# Reading a minibinder interface on a Maribellus cyclase, mutant by mutant

The target is a cyclase from Maribellus, or possibly one domain of it. The site of interest combines a helical surface with neighboring strands and a loop.

Target sequence: MIASFVKHKVDNFEAWKKVYEEFSKVRKEKGVIGASVLQEISDPETVIVVHEFDNLDVASRFFESEELKNAMKNAGVQGQPEIWIGNVKERTPF

The starting design is an 87-residue minibinder: GKYFTYKDAEEFLEKAPKGGFFKDFKEFAKEYFGVEDEEDIEDVEMFFLQQFAKYLFNPDANKEEIVKELLEYAEKVREKEKEKKKQ

Here is the predicted structure of the unmutated complex.
Amino acid sequence: MIASFVKHKVDNFEAWKKVYEEFSKVRKEKGVIGASVLQEISDPETVIVVHEFDNLDVASRFFESEELKNAMKNAGVQGQPEIWIGNVKERTPF
Amino acid sequence: GKYFTYKDAEEFLEKAPKGGFFKDFKEFAKEYFGVEDEEDIEDVEMFFLQQFAKYLFNPDANKEEIVKELLEYAEKVREKEKEKKKQ
């Protein structure tokens, strides 16, 4: 299982979140099997999006998708994202 | 195998935004870097995805700088594979 962490500065959190929620069906169709949205405690316009995928090939297709590209254009994201992708070796739900 | 050149890096940045580049990434990594270990292939793919995101999601991205990073990374991977073959 693969997790991606993408940190964005956004113009406005609520506006970004609306676009993100409108993208929910596409995320599922493109292979996202889990998602978390974090807002930085000290900066409400900094968002960290966590997505989970079955494997790296699925994640790569998601990042290449035209639908994601269009959503990013509409969401009011600023500057260069910070991106980390890794293998999920352990999850402890407790 | 092929040597990863400046033109290959430019082609990657042009093709990846159009989709389909990562579909056959495993074969690309084997051909251009000689990596066979799946973990090493995933490391290479992860680096290419990170550079792709810098280029695509930031309209002010410096293409020359991203190409330089790709070429420097490619050299490091090739050197690592040479050291493996000496064992």

All structures and outcomes here are computed, so a change in binding is a prediction and not a measurement. Each mutant is made from the best design so far and compared with it. The starting design cannot be placed reliably on the target.

## 1. F22L

Binder Phe22 sits in a loop, with no contacts that can be assigned. Replacing it with leucine is computed to be unfavorable. Leucine stays hydrophobic while giving up the aromatic ring, but this mutant has no dependable placement either, so contacts cannot explain the result.

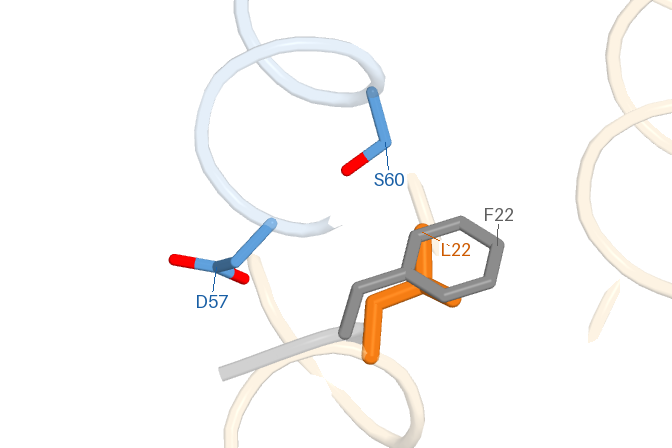
F22L near target Asp57 and Ser60, with the old binder overlaid on the new pose, the old side chain gray, the new one orange and target residues blue. Throughout, dashed lines are the polar contacts of just the one model drawn; the text follows the consensus of the predictions, so the two can differ.

## 2. F22A

Here the same loop phenylalanine, its partners unknown, is cut back to a methyl group. The change is computed to be unfavorable, and the binding mode remains uncertain. The ring may matter to the binder's own fold or to the interface, and Phe22 stays.

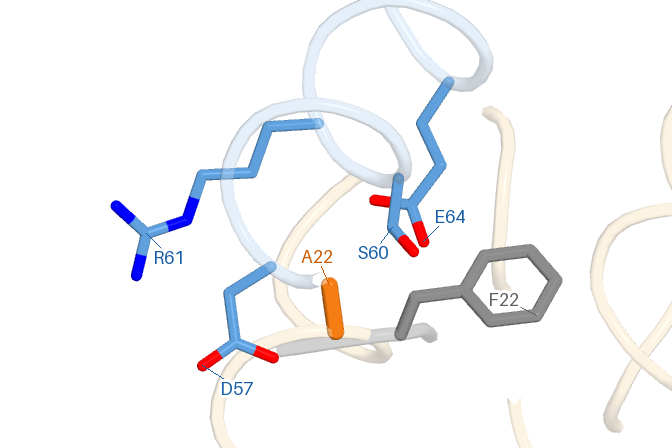
F22A with target Asp57, Ser60, Arg61 and Glu64.

## 3. K23D

Binder Lys23, next along the loop and also without assignable contacts, becomes aspartate. This charge reversal is computed to be neutral and is not kept. With the placement still unresolved, there is no sign that either charge is preferred.

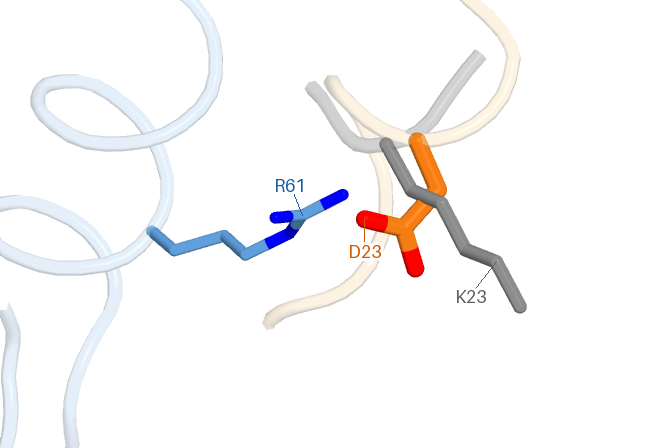
K23D with target Arg61.

## 4. N58L

Binder Asn58, a polar loop residue with no established target partner, becomes hydrophobic leucine. The mutant is computed to be unfavorable, leaving the starting design in place. Asparagine often supports turns, which could matter here, but there is no trustworthy complex in which to check.

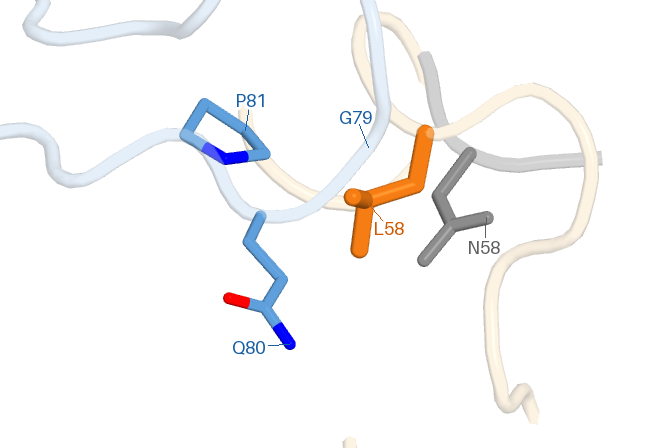
N58L with target Gly79, Gln80 and Pro81.

## 5. E45Q

In binder helix 3, Glu45 exchanges its carboxylate for a neutral amide of similar size. Its original contacts are unknown. The mutation is computed to be favorable, and this becomes the best design so far.

The binder now has a credible placement, with Gln45 lying against target Leu56 and hydrogen bonding to target Asp57 and Ser60. A likely reason is that glutamate would repel Asp57, whereas glutamine removes the charge and can donate hydrogen bonds.

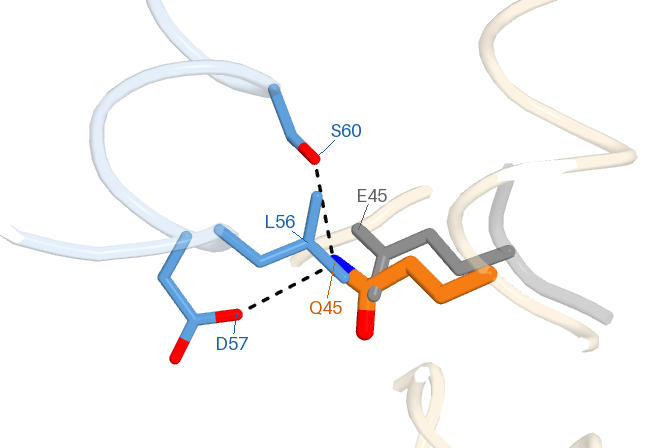
E45Q with target Leu56, Asp57 and Ser60.

## 6. Q50R

Binder Gln50, in helix 3, rests against Ile85 on a target strand. Arginine in its place is computed to be neutral, so glutamine stays. Arg50 meets the same isoleucine, suggesting that the methylene groups common to both side chains supply the contact and the polar tip matters little.

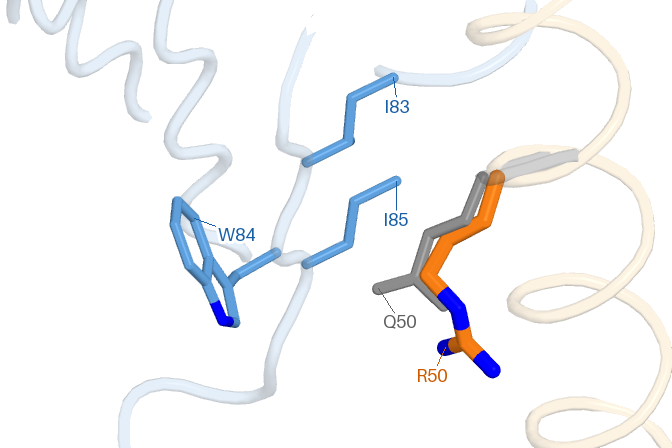
Q50R with target Ile83, Trp84 and Ile85.

## 7. L49Q

Binder Leu49, also in helix 3, nestles against target Ser60, Phe63 and Ile85, bridging the helical and strand parts of the site. Changing it to glutamine is computed to be strongly unfavorable, and leucine is retained.

The mutant no longer settles into a reliable position. Probably a polar amide is a poor partner for Phe63 and Ile85, since it must shed water without receiving hydrogen bonds from those side chains in return.

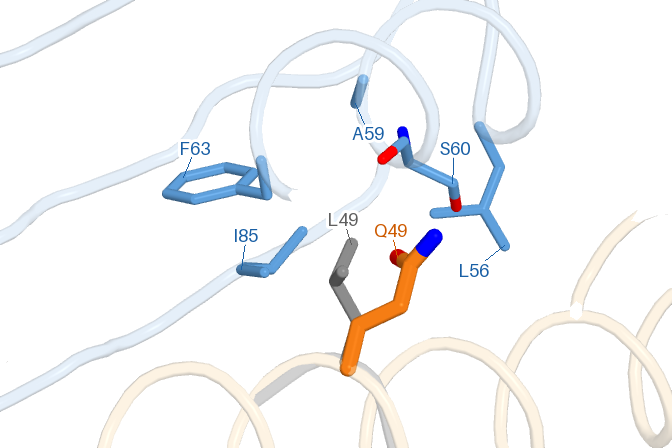
L49Q overlaid on the earlier design's pose, with target Leu56, Ala59, Ser60, Phe63 and Ile85.

## 8. F22M

With E45Q present, binder Phe22 lies against target Ser60 and Glu64 and has a backbone hydrogen bond with Glu64. Methionine here is computed to be unfavorable and is dropped. The placement becomes uncertain again, which suggests that a flexible hydrophobic chain cannot stand in for a flat, rigid ring.

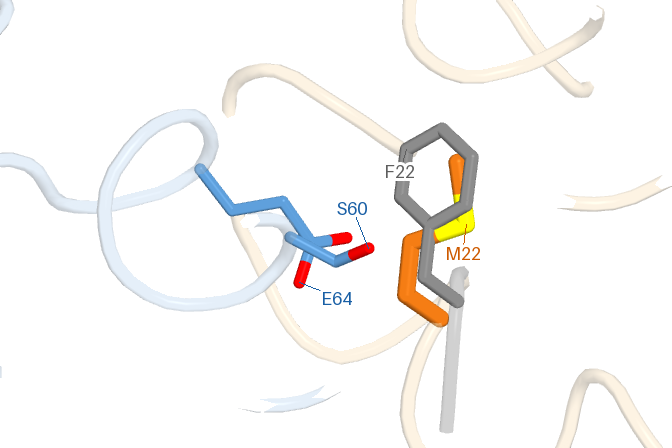
F22M with target Ser60 and Glu64.

## 9. F22A

Alanine is tried again, now alongside E45Q, removing the binder ring that meets target Ser60 and Glu64. This mutant is computed to be unfavorable and is set aside. It also lacks a dependable binding mode, consistent with the ring helping to seat the loop.

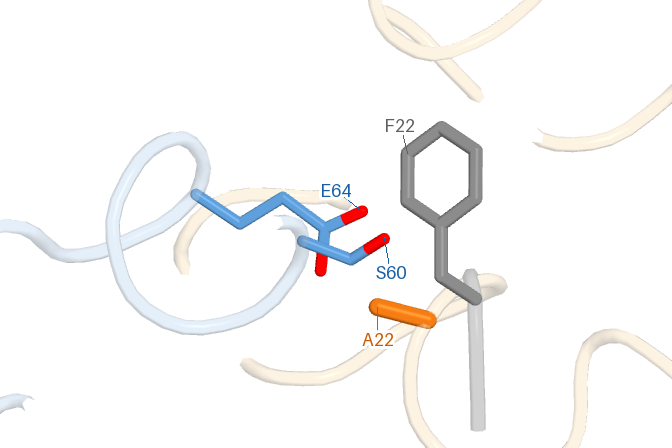
F22A with target Ser60 and Glu64.

## 10. A53I

Binder Ala53, one helical turn beyond Leu49, touches target Phe63 and Ile83. Enlarging it to isoleucine is computed to be strongly favorable, making E45Q+A53I the best design so far.

Ile53 has the same partners, so its branched side chain probably fills the hydrophobic space between them more completely. The surrounding interface adjusts too. Binder Leu49 gains target Ala59, binder Phe57 moves from target Phe63 and Leu68 to Val77, and binder Met46 loses target Gly86. These shifts may contribute to the predicted gain.

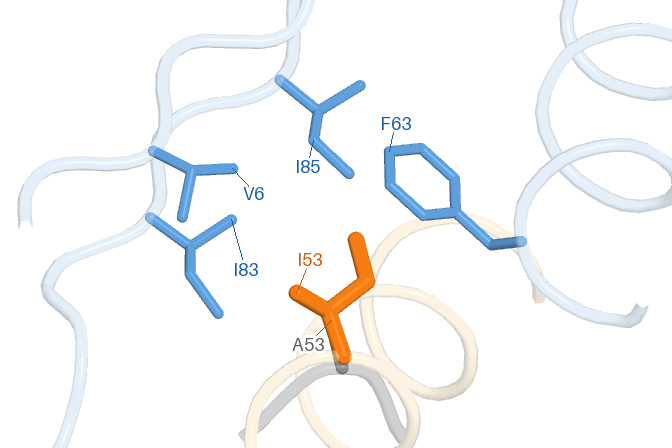
A53I with target Val6, Phe63, Ile83 and Ile85.

## 11. F21M

Binder loop residue Phe21 engages target Glu64 through a backbone hydrogen bond. Substituting methionine is computed to be unfavorable, so Phe21 stays.

Met21 makes no consistent target contact, and binder Gly20 also loses its backbone bond to Glu64. New contacts, from binder Pro17 to Glu64 and from binder Asn58 to the target Gly79 backbone, do not make up the difference. The ring may shape the loop so that its backbone faces the target.

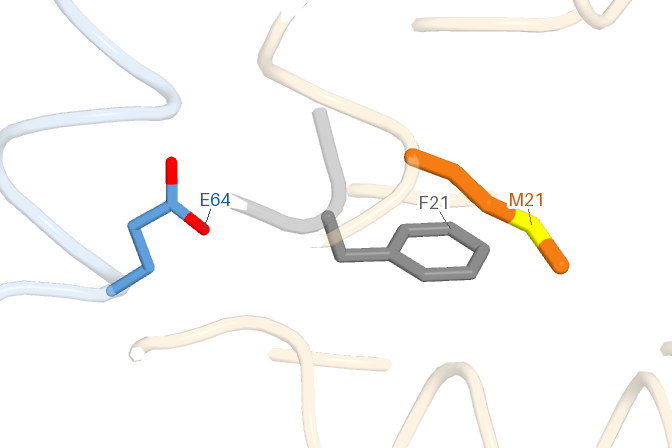
F21M with target Glu64.

## 12. A16Y

Ala16, in binder helix 1, only grazes target Glu64. A bulky tyrosine there is computed to be unfavorable and is not adopted. Tyr16 still just brushes Glu64, while binder Asn58 gains a hydrogen bond to the target Gly79 backbone. The contacts do not explain the decline.

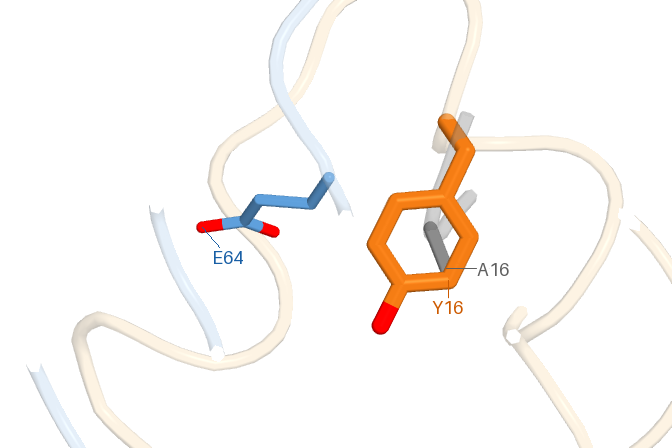
A16Y with target Glu64.

## 13. P17A

Pro17, also in binder helix 1, makes glancing contact with target Glu64, Glu66 and Lys69. Its replacement by alanine is computed to be favorable and is carried forward with E45Q+A53I.

Ala17 forms a backbone hydrogen bond with target Lys69. Proline's ring restricts the main chain, so removing it plausibly lets the carbonyl turn toward the lysine.

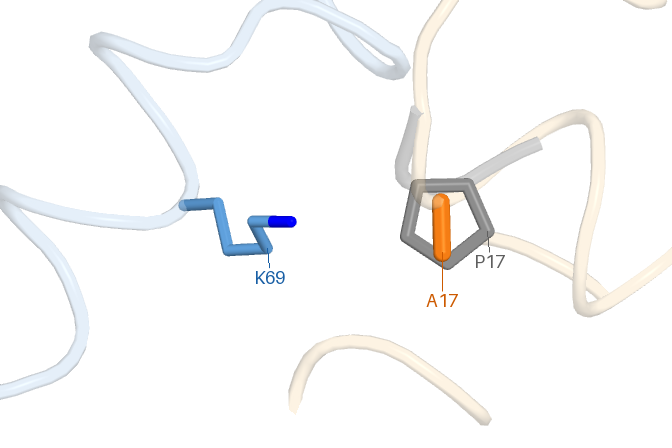
P17A with target Lys69.

## 14. Q45L

Binder Gln45 contacts target Leu56 and hydrogen bonds to target Asp57 and Ser60. Swapping it for leucine is computed to be unfavorable, and glutamine stays.

Leu45 keeps the Leu56 contact but cannot form those hydrogen bonds, the likely cause of the decline. Elsewhere, binder Lys54 gains contact with target Pro81, and binder Asn62 loses its hydrogen bond to target Gln80.

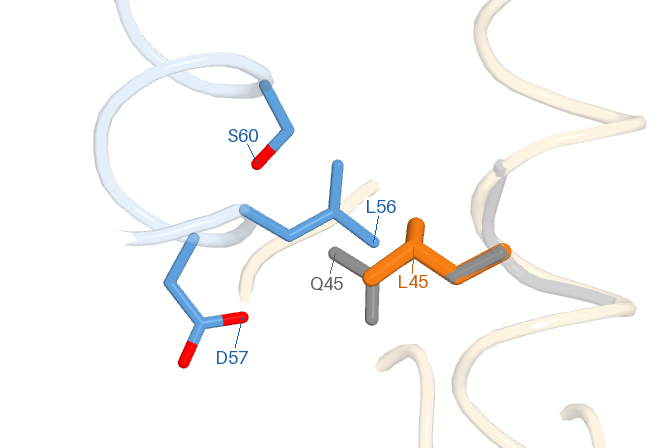
Q45L with target Leu56, Asp57 and Ser60.

## 15. Q45V

The same glutamine, which reaches target Leu56, Asp57 and Ser60, now becomes short, branched valine. This is computed to be unfavorable and is discarded. Val45 meets only Leu56. Valine is a weaker helix former, but the leucine result points to the missing amide as the shared problem.

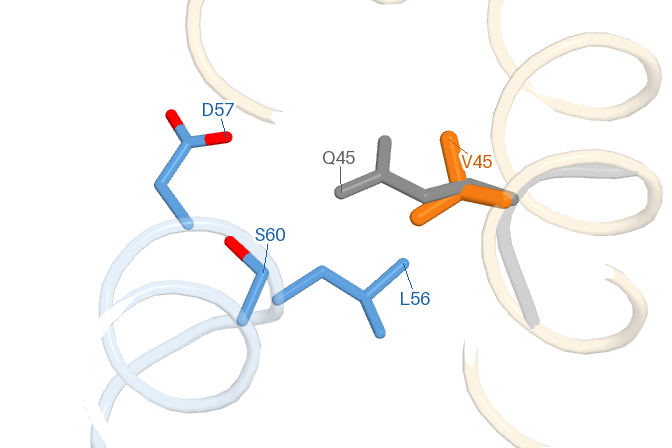
Q45V with target Leu56, Asp57 and Ser60.

## 16. F22Y

Binder Phe22, resting against target Ser60 and Glu64, gains a hydroxyl group. The tyrosine mutant is computed to be neutral, so phenylalanine remains.

Tyr22 keeps those partners, adds target Asp57 and Arg61, and has a backbone hydrogen bond with Glu64, while binder Ala16 also settles against Glu64. Extra contacts thus need not improve predicted binding. Since leucine, alanine and methionine all fare worse than phenylalanine, the aromatic ring seems to be what counts.

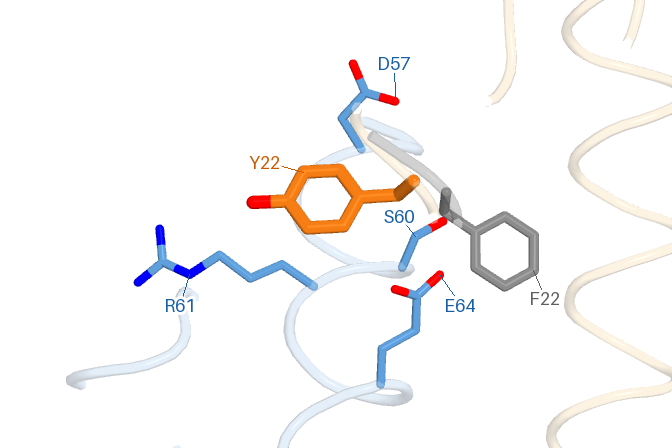
F22Y with target Asp57, Ser60, Arg61 and Glu64.

## What this target wants from a binder

The best design overall is P17A+E45Q+A53I: GKYFTYKDAEEFLEKAAKGGFFKDFKEFAKEYFGVEDEEDIEDVQMFFLQQFIKYLFNPDANKEEIVKELLEYAEKVREKEKEKKKQ

It is computed to be far more favorable than the start, and its interface is modelled with confidence.

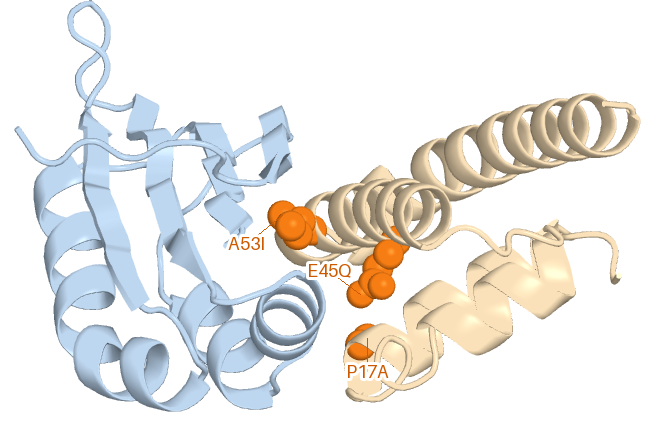
The whole final complex, with the target pale blue, the binder pale orange and the side chains that differ from the start as orange spheres.

The predictions favor a hydrophobic face on binder helix 3 covering target Phe63, Ile83 and Ile85, with leucine at binder position 49 and isoleucine in preference to alanine at 53. Binder Met46, Phe52, Leu56 and Phe57 extend that face, although no mutant tests them. At its edge, the preferred residue at 45 is glutamine, a neutral hydrogen bonding partner for target Asp57 and Ser60.

In and near the binder's loop, the predictions favor phenylalanine or tyrosine at 22, phenylalanine at 21 and alanine at 17, with the backbone of this stretch bonding to target Glu64 and Lys69. They are indifferent to K23D and Q50R. They disfavor glutamine at 49, an acidic or purely hydrophobic residue at 45, loss of the ring at 21 or 22, tyrosine at 16 and, at least in the starting design, leucine at 58.